The target is a putative thioesterase from Owenweeksia hongkongensis.

Target sequence: MTAKHSISFTVRDSEIDDMGHVNNVVYLKWVQDVAISHWYSVAEPDDLENYKWVVRRHELDYLKAAMPNDIITATTWIESLEGVSSIRMVEIKRGDTILAKAKTTWIMLDAKTGRPARVTQKMQDSFLI

Starting nanobody binder, numbered sequentially rather than by an antibody scheme: QVQLQESGGGLVQAGGSLRLSCAASGTTDSIRFMGWYRQAPGKERELVAGILSTGSANYADSVKGRFTISRDNAKNTVYLQMNSLKPEDTAVYYCAVFIISPDLGYLLLPYWGQGTQVTVSS

Folding the sequences together gives this model.
């Protein structure tokens, strides 16, 4: 079974723009939140201490608007984790309806030196099931 | 420089309660995750509980129903209410936060507290 990770939350009034739906920048926040949740839930404690991540690229498809009081589920999985990078996929849903899709390229850095660091076999085993 | 100030550890008898606090300061960046890890002698550090800025919380199976994590976003402070404590809960408890910094292309930056000892006597 492919290891997918999800979080759920309710849209807040502060996230609604003048057009009456969720501001598109907020979708990016949700993409980041589910990625953070996945990392802290699965990564080994030493990896949490020794590595940090920077985004190289977000690709975001806005398909349908999220509305006030919607219950949102953000689901993520890792498509590839090799070399110094990961390709992370995210789907933002309301019920069965997909509101947005994202593909994020993350680069892993050594926390002390700030230089790109190679993903370990143990990380691949934990995230690519 | 991000600073974490932990408090609330100590010695308690089995069945007792403690409340840990950790306040984060020294940053204007978004603190997206706050949580608690613990390390018992001879064991690896393990997640106890974590909470996102949205209030979404996650717990280790060994503490579900006994521990409650919460956060005050205005104060950048995370709390761990530990009830029905057992000798097995004896460990050093570490506060951890993850921050996104826009200055460096949205780095996910981990910060750790110095740890506070929790000792549960039988």
């Amino acid at each position: 079974m492919t290891a997918k990770h999800s979080i759920s939350f309710t849209v807040r009034d502060s996230e609604i723009d003048d057009m009456g739906h969720v501001n598109n920048v907020v979708y990016l926040k949700w993409v980041q939140d589910v990625a953070i949740s996945h990392w802290y839930s699965v990564a080994e404690p030493d990896d949490l201490e020794n590595y940090k991540w920077v985004v190289r690229r977000h690709e975001l498809d806005y398909l349908k608007a999220a509305m006030p009081n919607d219950i949102i589920t953000a689901t993520t999985w890792i498509e590839s984790l090799e070399g110094v990078s990961s390709i992370r996929m995210v789907e933002i849903k309301r019920g069965d309806t997909i509101l947005a899709k994202a593909k994020t390229t993350w680069i892993m850095l050594d926390a002390k030196t700030g230089r790109p660091a190679r993903v370990t076999q143990k990380m691949q085993d934990s995230f690519l099931i | 420089q991000v600073q974490l100030q932990e408090s609330g550890g100590g010695l308690v008898q089995a069945g007792g309660s403690l409340r840990l606090s950790c306040a984060a300061s020294g940053t204007t960046d978004s603190i997206r995750f706050m949580g608690w890890y613990r390390q018992a002698p001879g064991k690896e550090r393990e997640l106890v509980a974590g909470i996102l800025s949205t209030g979404s919380a996650n717990y280790a199976d060994s503490v579900k129903g006994r521990f409650t994590i919460s956060r005050d976003n205005a104060k950048n402070t995370v709390y761990l209410q530990m009830n029905s404590l057992k000798p097995e809960d004896t460990a050093v408890y570490y506060c951890a936060v993850f921050i996104i910094s826009p200055d460096l292309g949205y780095l996910l930056l981990p910060y750790w507290g110095q740890g506070t000892q929790v000792t549960v006597s039988s």

All structures and outcomes here come from computation, and none from measurement.

The first variant changes tyrosine 106 to leucine in the binder's CDR3, where the ring only grazes the target's Gln32, Trp53, Val54, Val55 and Trp106. Predicted affinity increases, and this becomes the working design. Leucine rests against target Val54, and binder Trp112 gains a hydrogen bond to target Glu49. The smaller side chain may fit more easily beside the target's strand.

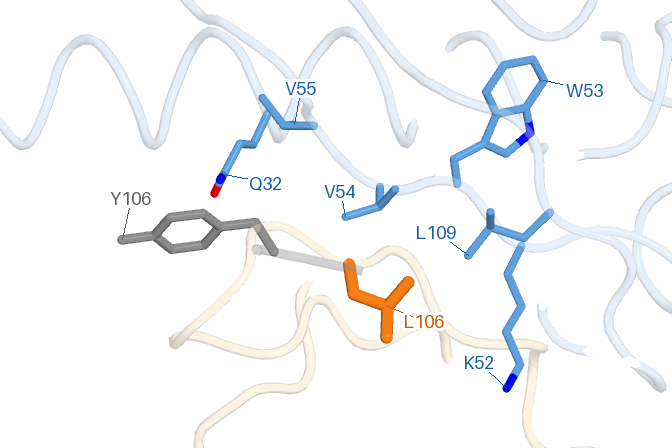
Tyrosine 106 to leucine near target Trp53, Val54 and Val55, with the old side chain gray, the new one orange and target residues blue. These views use one predicted model apiece and draw its polar contacts as dashes; the description keeps to bonds found in a majority of the models.

Next, threonine 54 to methionine in CDR2 is paired with proline 110 to phenylalanine in CDR3. The threonine contacts target Phe9 and hydrogen-bonds through its backbone to target Arg12; the proline meets target Leu48. The calculation strongly favors the pair, and both are carried forward. Met54 touches the target's Phe9 and Asp33 but loses the hydrogen bond, while Phe110 keeps the Leu48 contact. Binder Phe98 gains packing against target Ile36 and Trp39, and a backbone bond to target Val55 shifts from binder Gly105 to Leu106. Better hydrophobic coverage is plausible, though this variant cannot apportion the credit.

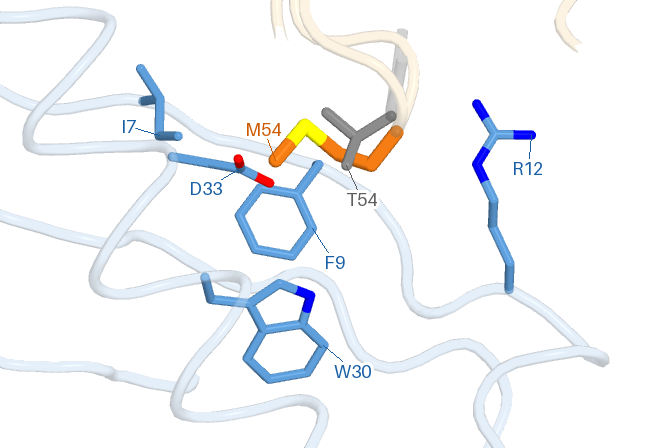
Threonine 54 to methionine, with target Phe9, Arg12 and Asp33.

Leucine 52 to tyrosine in CDR2 comes with leucine 104 to tyrosine in CDR3. The former leucine lies against target Ile7, and the latter just brushes target Val54. Predicted affinity decreases sharply, so both leucines stay. Tyr52 makes only glancing contact with target Ile7 and Asp33, and Tyr104 engages Val54 no better than leucine. Lost packing at Ile7 may outweigh the new contacts between binder Tyr37 and target Tyr40.

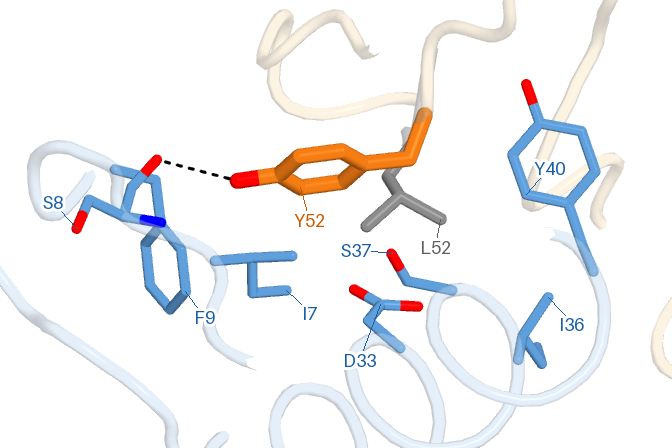
Leucine 52 to tyrosine, with target Ile7, Phe9 and Asp33.

In CDR1, arginine 32 to histidine replaces a residue that forms a salt bridge with target Asp33, hydrogen-bonds to target Gln32 and lies along target Ile36 and Lys29, close to the lysine's like charge. The variant is disfavored and set aside. Histidine keeps the Ile36 contact and hydrogen-bonds to Asp33, but the salt bridge and the bond to Gln32 disappear. Arginine's reach and charge appear to suit this helix despite the nearby lysine.

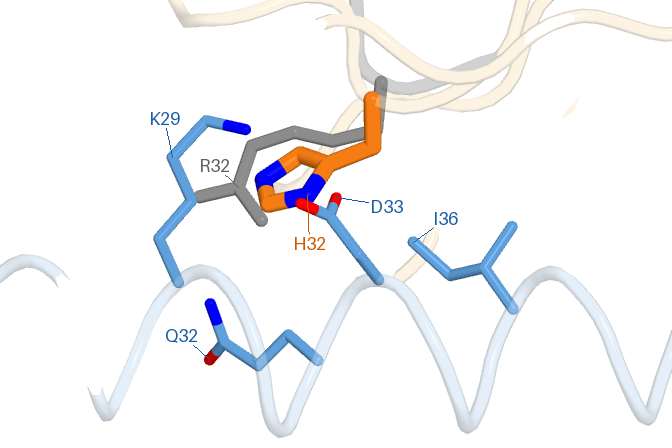
Arginine 32 to histidine beside target Lys29, Gln32, Asp33 and Ile36.

Another variant combines methionine 54 to tyrosine with leucine 108 to isoleucine in CDR3. The methionine touches target Phe9 and Asp33; the leucine contacts target Ile36 and Trp53 and shares a backbone hydrogen bond with the latter. Predicted affinity decreases, and neither is kept. Tyr54 reaches the target's Phe9, Arg12, Glu15 and Trp30, hydrogen-bonding to Glu15 and Trp30. Ile108 retains the backbone bond but trades packing against Trp53 for target Trp106, and binder Leu109 loses target Lys52. Disturbed CDR3 packing may cost more than the tyrosine adds, although their effects are not separated.

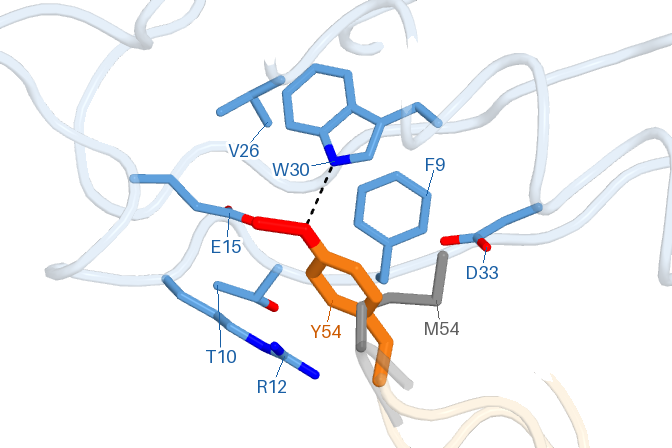
Methionine 54 to tyrosine among target Phe9, Arg12, Glu15 and Trp30.

Arginine 32 to aspartate and methionine 54 to threonine together alter residues that meet target Asp33, by a salt bridge and by packing respectively. This pair is strongly disfavored, leaving the working design as it is. Asp32 still touches target Ile36 but sets a negative charge beside Asp33, while Thr54 recovers its backbone bond to target Arg12. Turning attraction into repulsion is the likeliest cause.

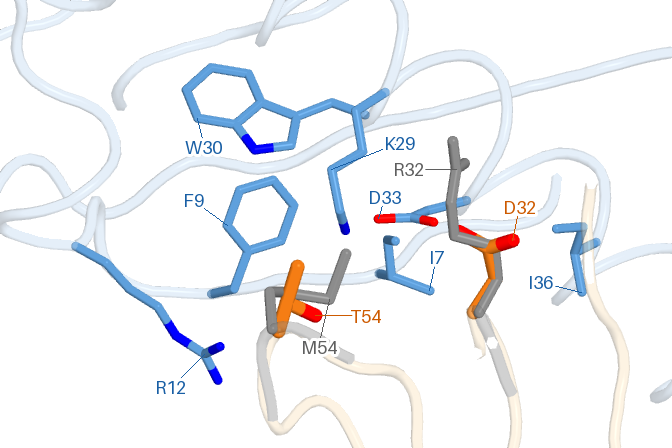
Arginine 32 to aspartate and methionine 54 to threonine, with target Phe9, Arg12, Lys29 and Asp33.

Leucine 109 to arginine changes a binder CDR3 residue that leans on target Lys52. Predicted affinity is essentially unchanged, and leucine remains. Arginine scarcely reaches the lysine, and binder Leu107 loses contact with target Val54, but binder Gly105 regains its backbone bond to target Val55 and binder Ile100 meets target Gln32. These gains and losses may cancel.

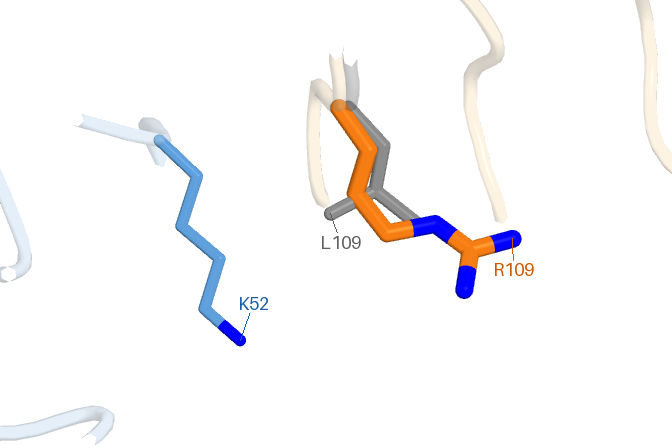
Leucine 109 to arginine beside target Lys52.

Nearby, leucine 107 to valine shortens a side chain lying against target Lys52 and Val54. The calculation shows no clear preference, so the working design stands. Valine preserves both contacts, suggesting that a smaller aliphatic group suffices.

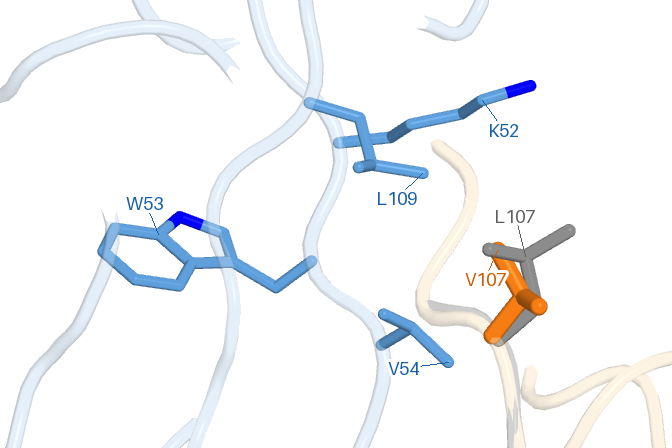
Leucine 107 to valine, with target Lys52, Trp53 and Val54.

Leucine 106 to tyrosine and phenylalanine 110 to proline restore two starting residues. In the working design, the leucine packs against target Val55 and bonds to its backbone, while the phenylalanine covers target Leu48. A large decrease in predicted affinity follows, and the pair is dropped. Tyr106 touches target Gln32 and Val55 without the backbone bond, Pro110 hardly meets Leu48, and binder Phe98 loses target Ile36. Weaker strand pairing and thinner hydrophobic coverage could both contribute.

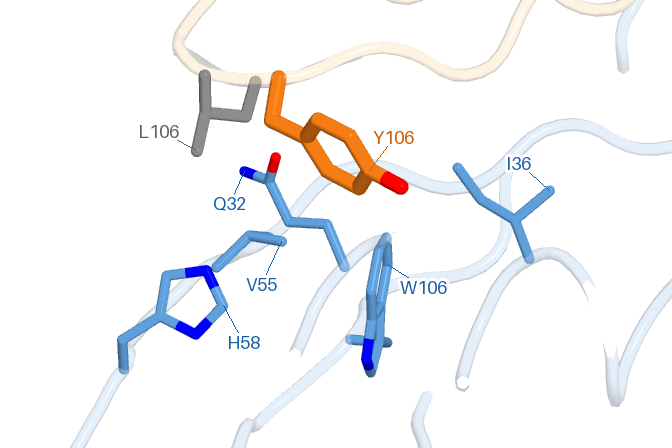
Leucine 106 to tyrosine near target Gln32, Val55 and His58.

Methionine 54 to threonine is now paired with leucine 106 to glycine. The methionine contacts target Phe9 and Asp33, and the leucine holds target Val55 through side chain and backbone. The calculation favors this variant, which becomes the working design. Thr54 keeps Phe9 and restores the backbone bond to target Arg12. Binder Gly105 and Gly106 both bond to the Val55 backbone, and binder Leu104 settles against target Val54. Glycine's flexibility may let the loop follow the strand more closely, though threonine's share is unresolved.

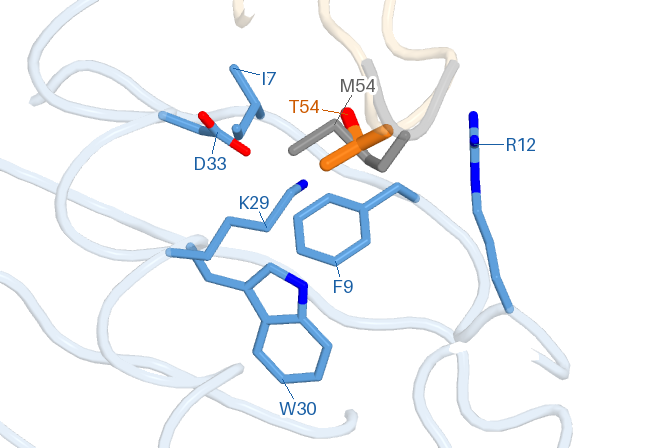
Methionine 54 to threonine, with target Phe9, Arg12 and Asp33.

Threonine 54 to aspartate and leucine 104 to glutamate introduce acids where the binder meets target Phe9 and Arg12, and target Val54, respectively. Predicted affinity decreases, and neither is adopted. Asp54 keeps Phe9 but loses the Arg12 bond and sits near the like charge of target Asp33. Glu104 only skims target Val54 and Val55, and binder Asn58 loses its hold on target Tyr40. Repulsion and lost nonpolar contact are both reasonable explanations.

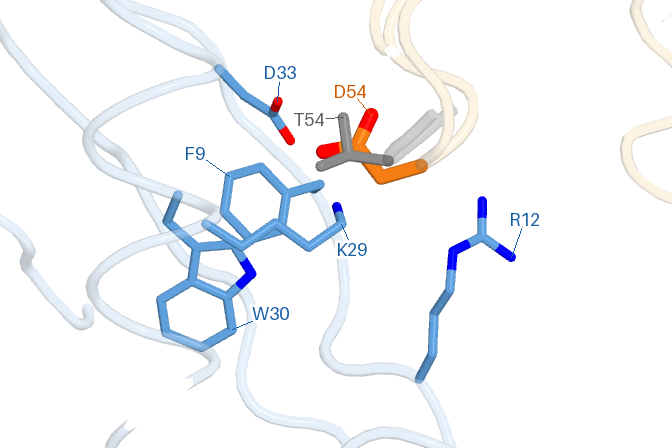
Threonine 54 to aspartate near target Phe9, Arg12 and Asp33.

At the same sites, starting from the same contacts, a variant changes threonine 54 to valine and leucine 104 to methionine. Predicted affinity holds about level, and the working design is retained. Val54 touches target Phe9 and Met104 touches target Val54, although the backbone bonds from binder positions 54 and 105 are lost. Uncharged replacements that preserve the packing seem to be tolerated.

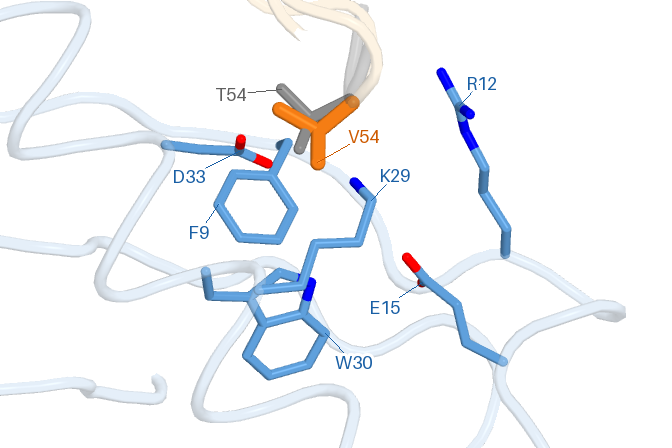
Threonine 54 to valine, with target Phe9, Arg12 and Trp30.

Phenylalanine 33 to tyrosine in CDR1 accompanies glycine 106 to methionine. The phenylalanine rests on target Tyr40, and the glycine bonds to the backbone of target Val55. The calculation strongly disfavors the combination, which is discarded. Tyr33 still meets Tyr40, and Met106 keeps the backbone bond while adding packing against target Gln32 and Val55, but binder Gly105 loses its bond. Bulk at 106 may displace the loop, or the new hydroxyl may be poorly accommodated; the contacts alone do not explain so large a change.

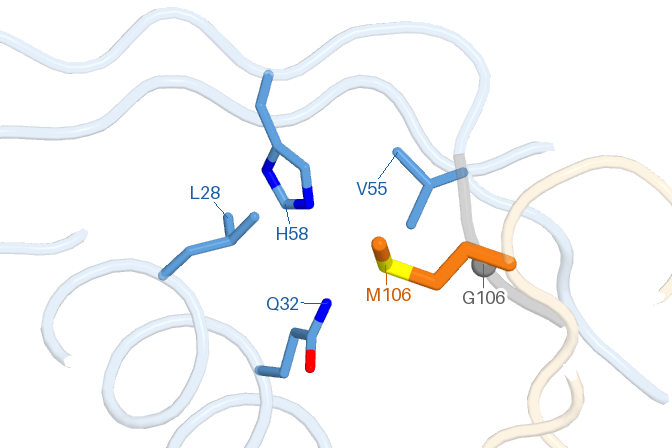
Glycine 106 to methionine near target Gln32, Val55 and His58.

Phenylalanine 110 to isoleucine, made alone, removes a ring that spans target Leu48 and Glu49. Predicted affinity decreases steeply, so phenylalanine stays. Isoleucine contacts target Tyr40 and Leu48 instead, while binder Trp112 loses its packing against Glu49 and binder Asn58 parts from Tyr40. A broad, flat ring apparently seats this region in a way that a branched aliphatic group does not.

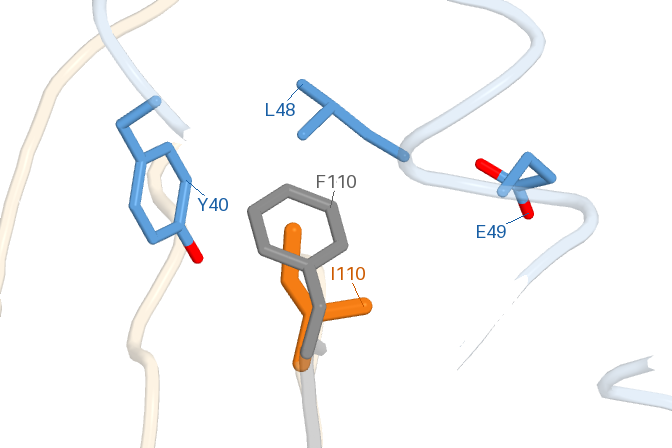
Phenylalanine 110 to isoleucine, with target Tyr40, Leu48 and Glu49.

Isoleucine 100 to tyrosine and leucine 104 to phenylalanine place rings in CDR3, where the isoleucine contacts target Gln32 and Ile36 and the leucine contacts target Val54. The variant is disfavored and is not carried forward. Tyr100 hydrogen-bonds to Gln32 but gives up Ile36, and Phe104 makes little contact. Binder Gly105 loses its backbone bond, and binder Leu108 its packing against target Trp53, suggesting that one or both rings unsettle the loop.

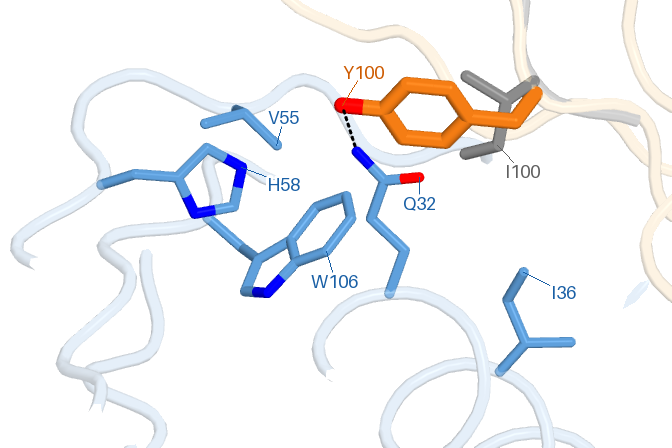
Isoleucine 100 to tyrosine near target Gln32, Ile36 and Val55.

The best design overall differs from the start by tyrosine 106 to glycine and proline 110 to phenylalanine, position 54 having returned to threonine. The calculation strongly favors it over the starting nanobody and models its interface with confidence.

Final sequence: QVQLQESGGGLVQAGGSLRLSCAASGTTDSIRFMGWYRQAPGKERELVAGILSTGSANYADSVKGRFTISRDNAKNTVYLQMNSLKPEDTAVYYCAVFIISPDLGGLLLFYWGQGTQVTVSS

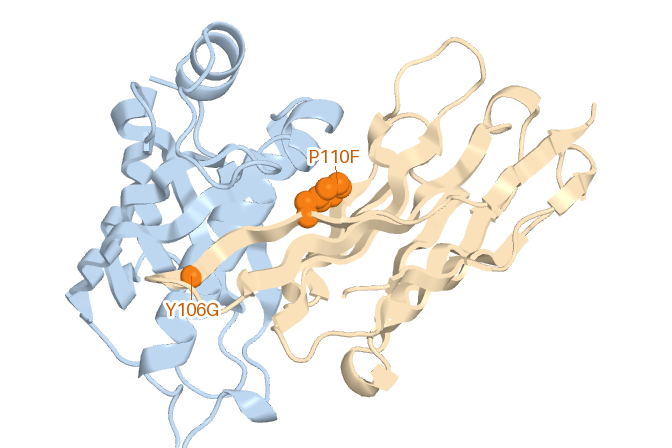
The final complex, with the target pale blue, the binder pale orange and the side chains that differ from the start as orange spheres.

The predictions favor a binder whose CDR3 pairs with the target's strand, through backbone bonds from Gly105 and Gly106 to target Val55 and from Leu108 to target Trp53. They favor phenylalanine at binder position 110, over target Leu48 and Glu49, and the long, positive arginine at 32, opposite target Asp33. Nonpolar side chains complete the interface: the binder's Phe33, Phe98 and Ile100 cover the target helix bearing Ile36 and Tyr40, its Leu52 meets target Ile7, and its Leu104 and Leu107 meet target Val54. There is latitude for valine at 107, arginine at 109, and valine at 54 together with methionine at 104.

The calculation disfavors histidine at 32, tyrosine at 106 and isoleucine at 110. On the less certain evidence of paired substitutions, it also argues against acids at binder positions 32, 54 and 104, aromatic rings at 52, 54, 100 and 104, isoleucine at 108, and tyrosine at 33 combined with methionine at 106.